Designing a minibinder against a DinI-like family protein from Proteus

The binder covers a surface of this Proteus DinI-like family protein where strands, helices and loops form a hydrophobic patch with a charged and polar rim. The binder has 64 residues and meets this surface with its second and third helices. All structures and binding outcomes here are computed predictions, and none comes from an experiment.

Target sequence: MIHIKLFFDKAIQKNTHPDMFNALKKEVKKKLSPSYSELEVSALWGSQTKLIIDGLKKNEKKDKITDALEEIWSDTSWMPEVESSNSDELEYFDK

Starting binder: SPEIVEKLLEIAEKLGPKNAFQFALPTMLLVDKAEDEGDEEEAKMIQKVFKTIIKIFDEKLKNQ

Backbone model:
Amino acid sequence: MIHIKLFFDKAIQKNTHPDMFNALKKEVKKKLSPSYSELEVSALWGSQTKLIIDGLKKNEKKDKITDALEEIWSDTSWMPEVESSNSDELEYFDK
Amino acid sequence: SPEIVEKLLEIAEKLGPKNAFQFALPTMLLVDKAEDEGDEEEAKMIQKVFKTIIKIFDEKLKNQ
């Protein structure tokens, strides 16, 4: 079983959408479930921003995991809406 | 290293203070890469730069 633990510095919690961790975990599972039959993903607030990967076999590289995470941060379409496509928020932004 | 600090600053400027989470994930990957290369001091420096940028983000939001 692979367990991917994503720790995020709690200093950013106040500016993070409340559904962000659930969305992130779903996206990570979506990209990595074809590669790993047993996969657990945890997203947690902590004192530092840190990646921990447990359960890799002795010959397994984490490159598939880190590559997937790079794709995820490069394509923000999966995120809960933080910049609005709604006209009300656009009017607020455009002042 | 100066190169990594510059990269973090460029990402932070593009994202702005509302998108701190989008900045955290690339930071996480840079810390992990430095740790994998055995450069613990680089990993610690990246964490410090991240925390400093988050403080700057908080100040910008407070001043808007």

Each step makes a replacement in the parent sequence, meaning the best binder so far.

Problem: Binder F50, in helix 3, rests against target D9 and I12. Can the F50I variant out-bind the parent sequence in the prediction?

Solution: No, it ties, and F50 stays. Isoleucine only grazes target T49, while binder I54 shifts from target A11 to D9 and helix 2 picks up target M79 and T66. These adjustments may offset the lost ring.

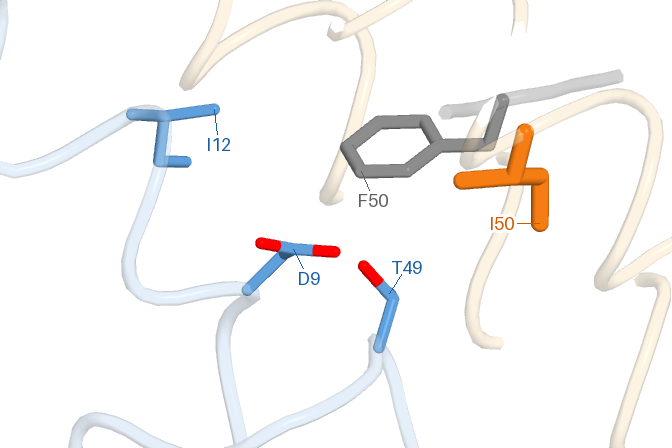
F50I with target D9, I12 and T49, showing the old side chain in gray, the new one in orange and target residues in blue. Throughout, dashed lines are the polar contacts of just the one model drawn; some don't hold up in repeat predictions, and the text doesn't count them.

Problem: Binder L29, in helix 2, touches the helical target residues L69 and E70. Classify L29F as affinity-enhancing, affinity-reducing or neutral in the model.

Solution: Predicted neutral, so L29 stays. Phenylalanine meets target T66 instead, and binder F21 reaches target M79, apparently an even trade.

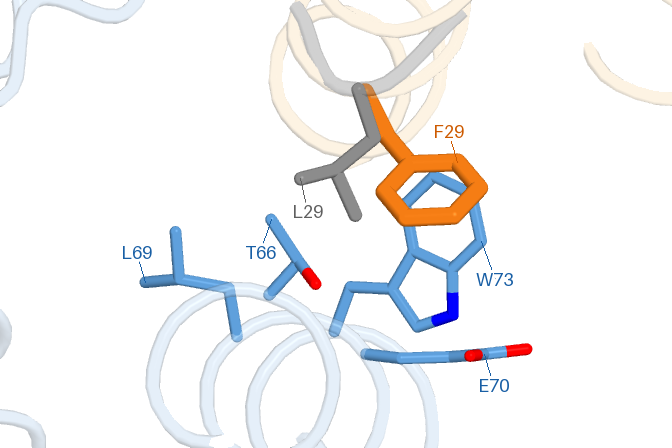
L29F with target T66, L69, E70 and W73.

Problem: Binder K18 lies in a loop and only brushes target N15. Does K18H do anything to predicted binding?

Solution: Yes, it strengthens modelled binding, and K18H joins the parent sequence. Histidine makes no lasting contact with the target, so the contacts do not explain the gain.

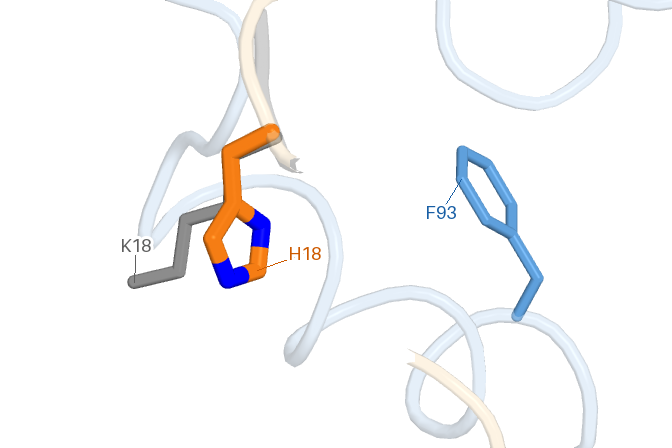
K18H with target F93.

Problem: Binder M28, in helix 2, nestles among target L6, F8, T49, K50 and L51. Does the M28F version improve predicted binding?

Solution: No, predicted binding declines, and M28 stays. The ring keeps those neighbors and adds target F7, while binder T27 and L29 gain target T49 and W73, respectively. Despite the added contacts, a rigid ring probably fits these strands less comfortably than flexible methionine.

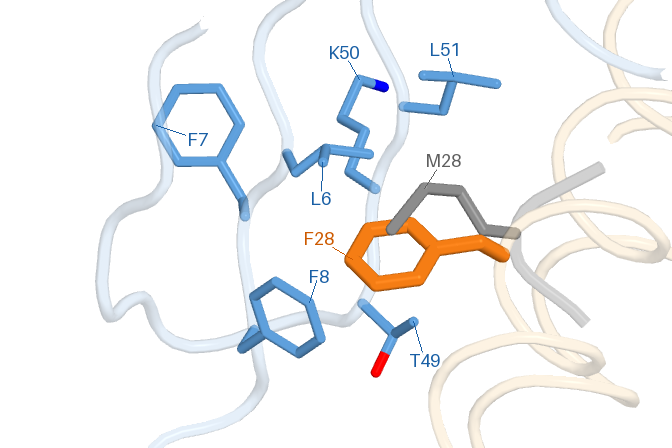
M28F with target L6, F7, F8, T49, K50 and L51.

Problem: Binder I54, in helix 3, leans on A11 and I12 of a target helix. Does I54G lose or gain predicted affinity?

Solution: It loses predicted affinity and is dropped. Glycine scarcely reaches target A11, I12 and N15, and new contacts elsewhere do not compensate. It likely gives up a snug hydrophobic fit and may also loosen the helix.

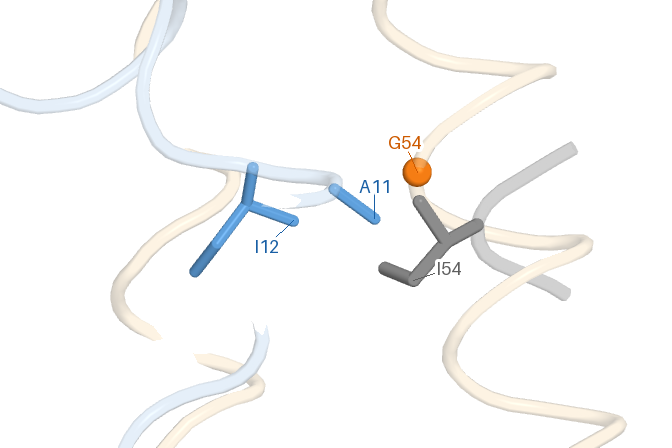
I54G with target A11 and I12.

Problem: I54R replaces the same isoleucine beside target A11 and I12. Can this variant out-bind the parent sequence in the model?

Solution: No, it falls short and is set aside. Arginine keeps both neighbors and forms a salt bridge with target D9, but binder K51 loses its own bridge to D9 and its hydrogen bond to the target S47 backbone. The long, charged side chain seems to displace an existing partner.

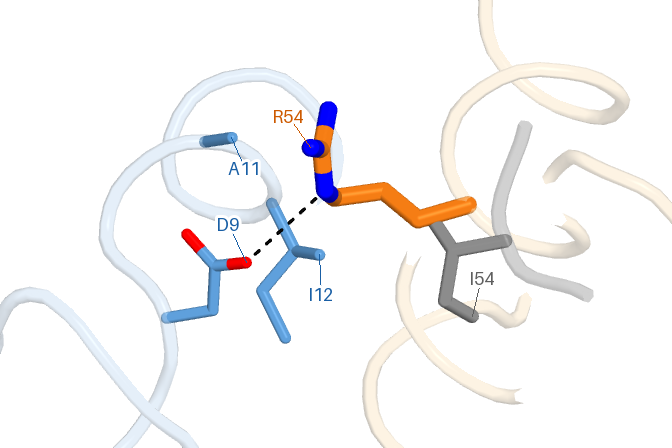
I54R with target D9, A11 and I12.

Problem: Binder D32, in helix 2, touches target L51 and forms a salt bridge with target K62. Classify the predicted effect of D32V as affinity-enhancing, affinity-reducing or neutral.

Solution: Affinity-reducing in the model, so D32 stays. Valine touches both residues but cannot pair with the lysine's charge. Salt bridges from binder E35 to target K50 and binder D58 to target K14 also vanish. This rim position probably needs a polar group.

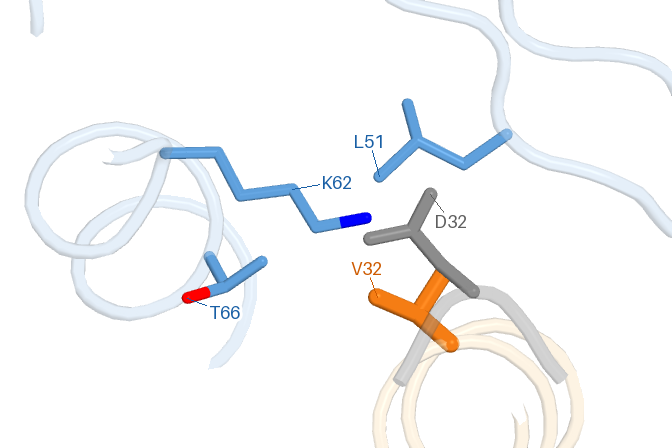
D32V with target L51, K62 and T66.

Problem: Binder Q22, in helix 2, lies against target loop residues T76 and M79. Does Q22W affect computed binding at all?

Solution: Yes, it weakens computed binding, and Q22 stays. Tryptophan keeps those contacts, touches target W73 and hydrogen-bonds to its backbone, while binder F50 moves from target D9 to T49. The local contacts do not explain the loss, though the bulk may disturb how the binder sits.

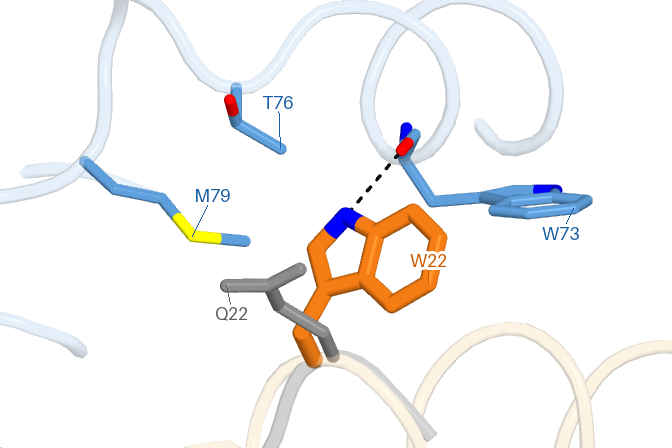
Q22W with target W73, T76 and M79.

Problem: I54F puts a ring where the binder's isoleucine meets target A11 and I12. Does this version improve predicted binding?

Solution: No, predicted binding declines, and I54 stays. Phenylalanine has the same neighbors, and binder L29 gains target W73. Since glycine and arginine also fare worse, the site appears to prefer isoleucine's size and shape.

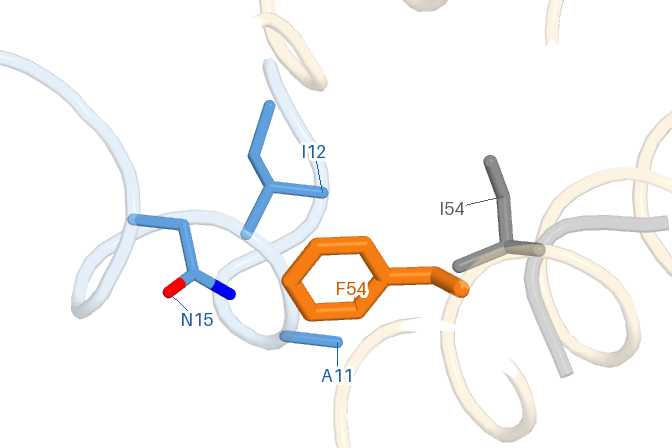
I54F with target A11, I12 and N15.

Problem: Binder P26 sits within helix 2, against target W73. Does P26A lose or gain predicted affinity?

Solution: It gains predicted affinity by a large margin, and the parent sequence becomes K18H+P26A. Alanine still touches target W73. Binder Q22 now also touches that tryptophan and hydrogen-bonds to its backbone, and binder L25 reaches target L24. Proline lacks the amide hydrogen used in helical hydrogen bonding, so alanine probably lets a more regular helix settle onto the patch.

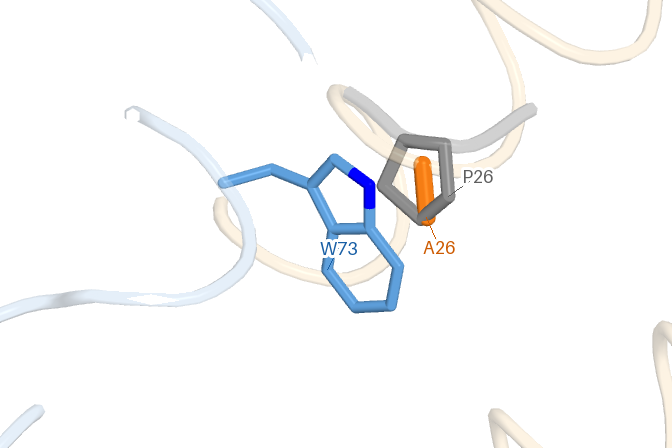
P26A with target W73.

Problem: Binder E3, in helix 1, has no stable contact with the target. Can E3A out-bind the parent sequence in the prediction?

Solution: No, it ties, and E3 stays. Alanine makes no stable contact either, so the charge here probably matters little to the interface.

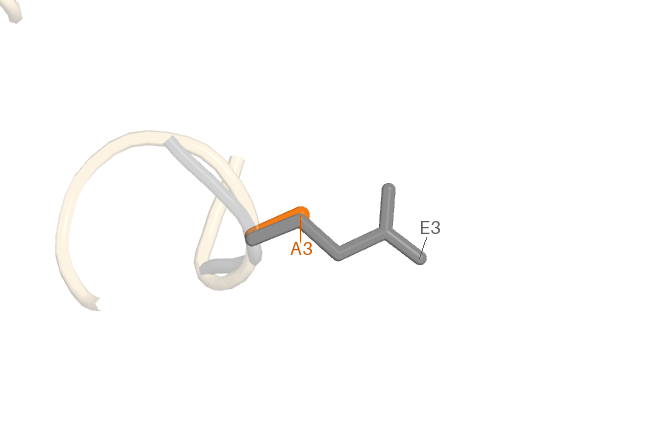
E3A, with no target residue near enough to draw.

Problem: Binder M45, in helix 3, makes no lasting target contact. Classify M45E as affinity-enhancing, affinity-reducing or neutral in the model.

Solution: Predicted neutral, and M45 stays. Glutamate likewise finds no partner on the target, which likely explains the tie.

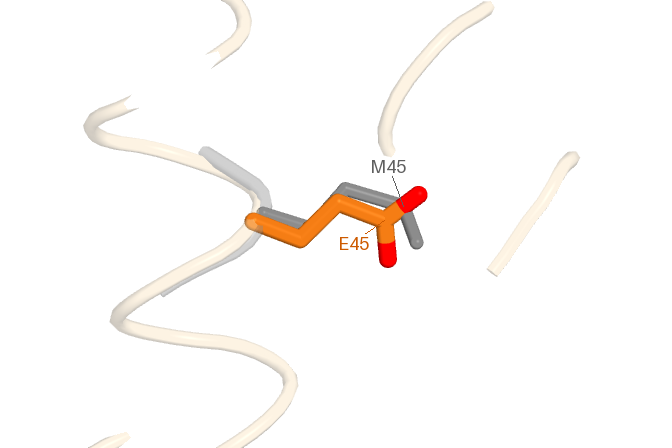
M45E, with no target residue close enough to show.

Problem: D32N removes the charge from the binder aspartate that touches target L51 and pairs with target K62. Does it do anything to predicted binding?

Solution: Not really, it is neutral, and D32 stays. Asparagine keeps the L51 contact and hydrogen-bonds to K62. Set beside D32V, this suggests that a polar partner for the lysine suffices, even uncharged.

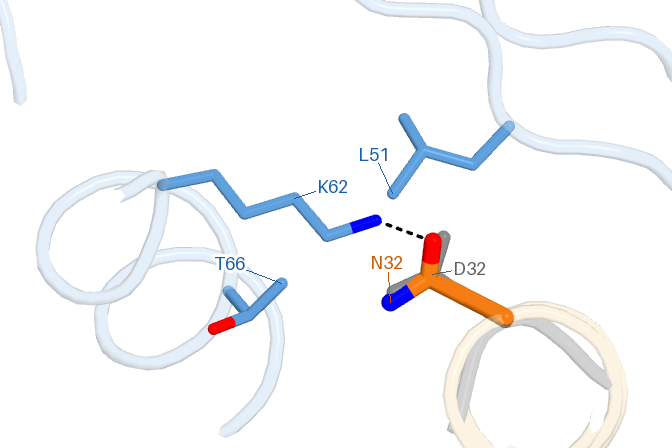
D32N with target L51, K62 and T66.

Problem: Binder L25, in helix 2, sits among target F8, L24, W73 and W78. Does the L25M version improve modelled binding?

Solution: No, modelled binding is on a par, and L25 stays. Methionine keeps these contacts and adds target I72. This largely aromatic pocket seems to accept either hydrophobic side chain.

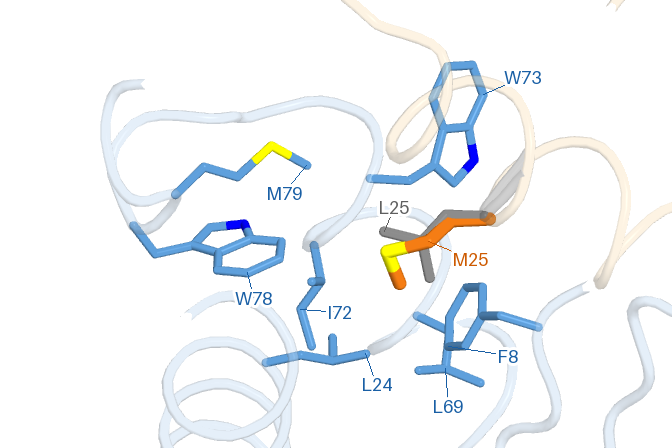
L25M with target F8, L24, L69, I72, W73, W78 and M79.

Problem: Binder Q47, in helix 3, touches target Q48 and hydrogen-bonds to the target T49 backbone. Does Q47S lose or gain predicted affinity?

Solution: Neither, and Q47 stays. The shorter serine loses both interactions, which suggests they contribute little, perhaps because water can satisfy the same groups.

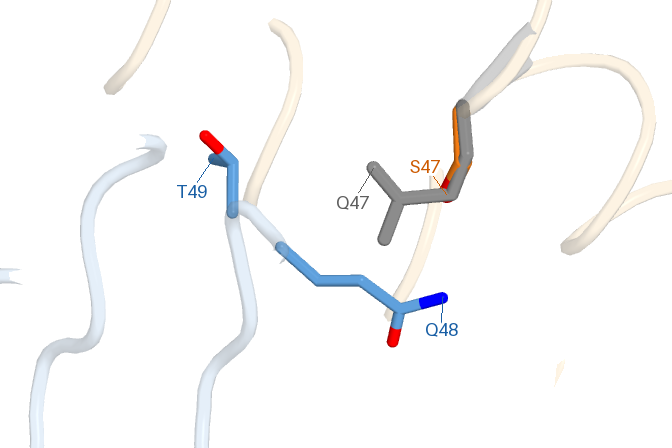
Q47S with target Q48 and T49.

Problem: Binder V31, in helix 2, just skims target T49. Can V31L out-bind the parent sequence in the model?

Solution: No, it ties, and V31 stays. The longer leucine rests more fully on T49, but the added contact is apparently too minor to matter.

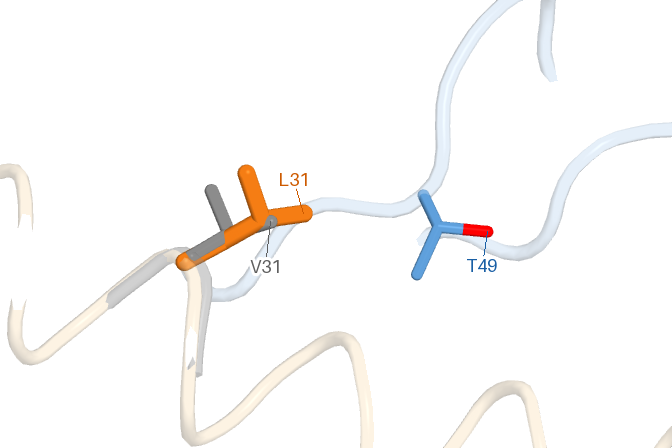
V31L with target T49.

The best design is K18H+P26A. It is predicted to bind far better than the starting binder, and its interface is modelled with confidence.

Final binder: SPEIVEKLLEIAEKLGPHNAFQFALATMLLVDKAEDEGDEEEAKMIQKVFKTIIKIFDEKLKNQ

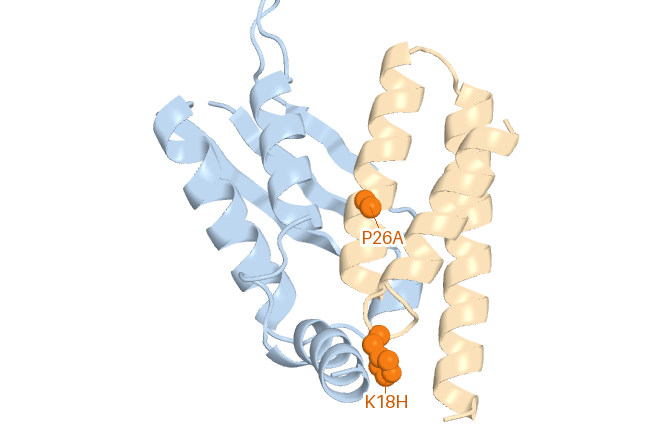
The final complex, with the target in pale blue, the binder in pale orange and the K18H+P26A side chains as orange spheres.

The predictions favor a binder whose helix 2 lays hydrophobic side chains across the target patch around F8, L24, L51 and W73. Binder F21, L25, M28 and L29 supply much of that contact, although F21 is never replaced. Leucine or methionine serves at 25, leucine or phenylalanine at 29, and methionine is preferred to phenylalanine at 28. Alanine in place of proline at 26 brings the largest predicted gain, and histidine at 18 helps for reasons the contacts leave open.

At the rim, the predictions favor aspartate or asparagine at binder position 32, facing target K62, and isoleucine at 54, against target A11 and I12. They disfavor tryptophan at 22, valine at 32, and glycine, arginine or phenylalanine at 54. On this surface, adding bulk to reach more target residues does not by itself improve predicted binding.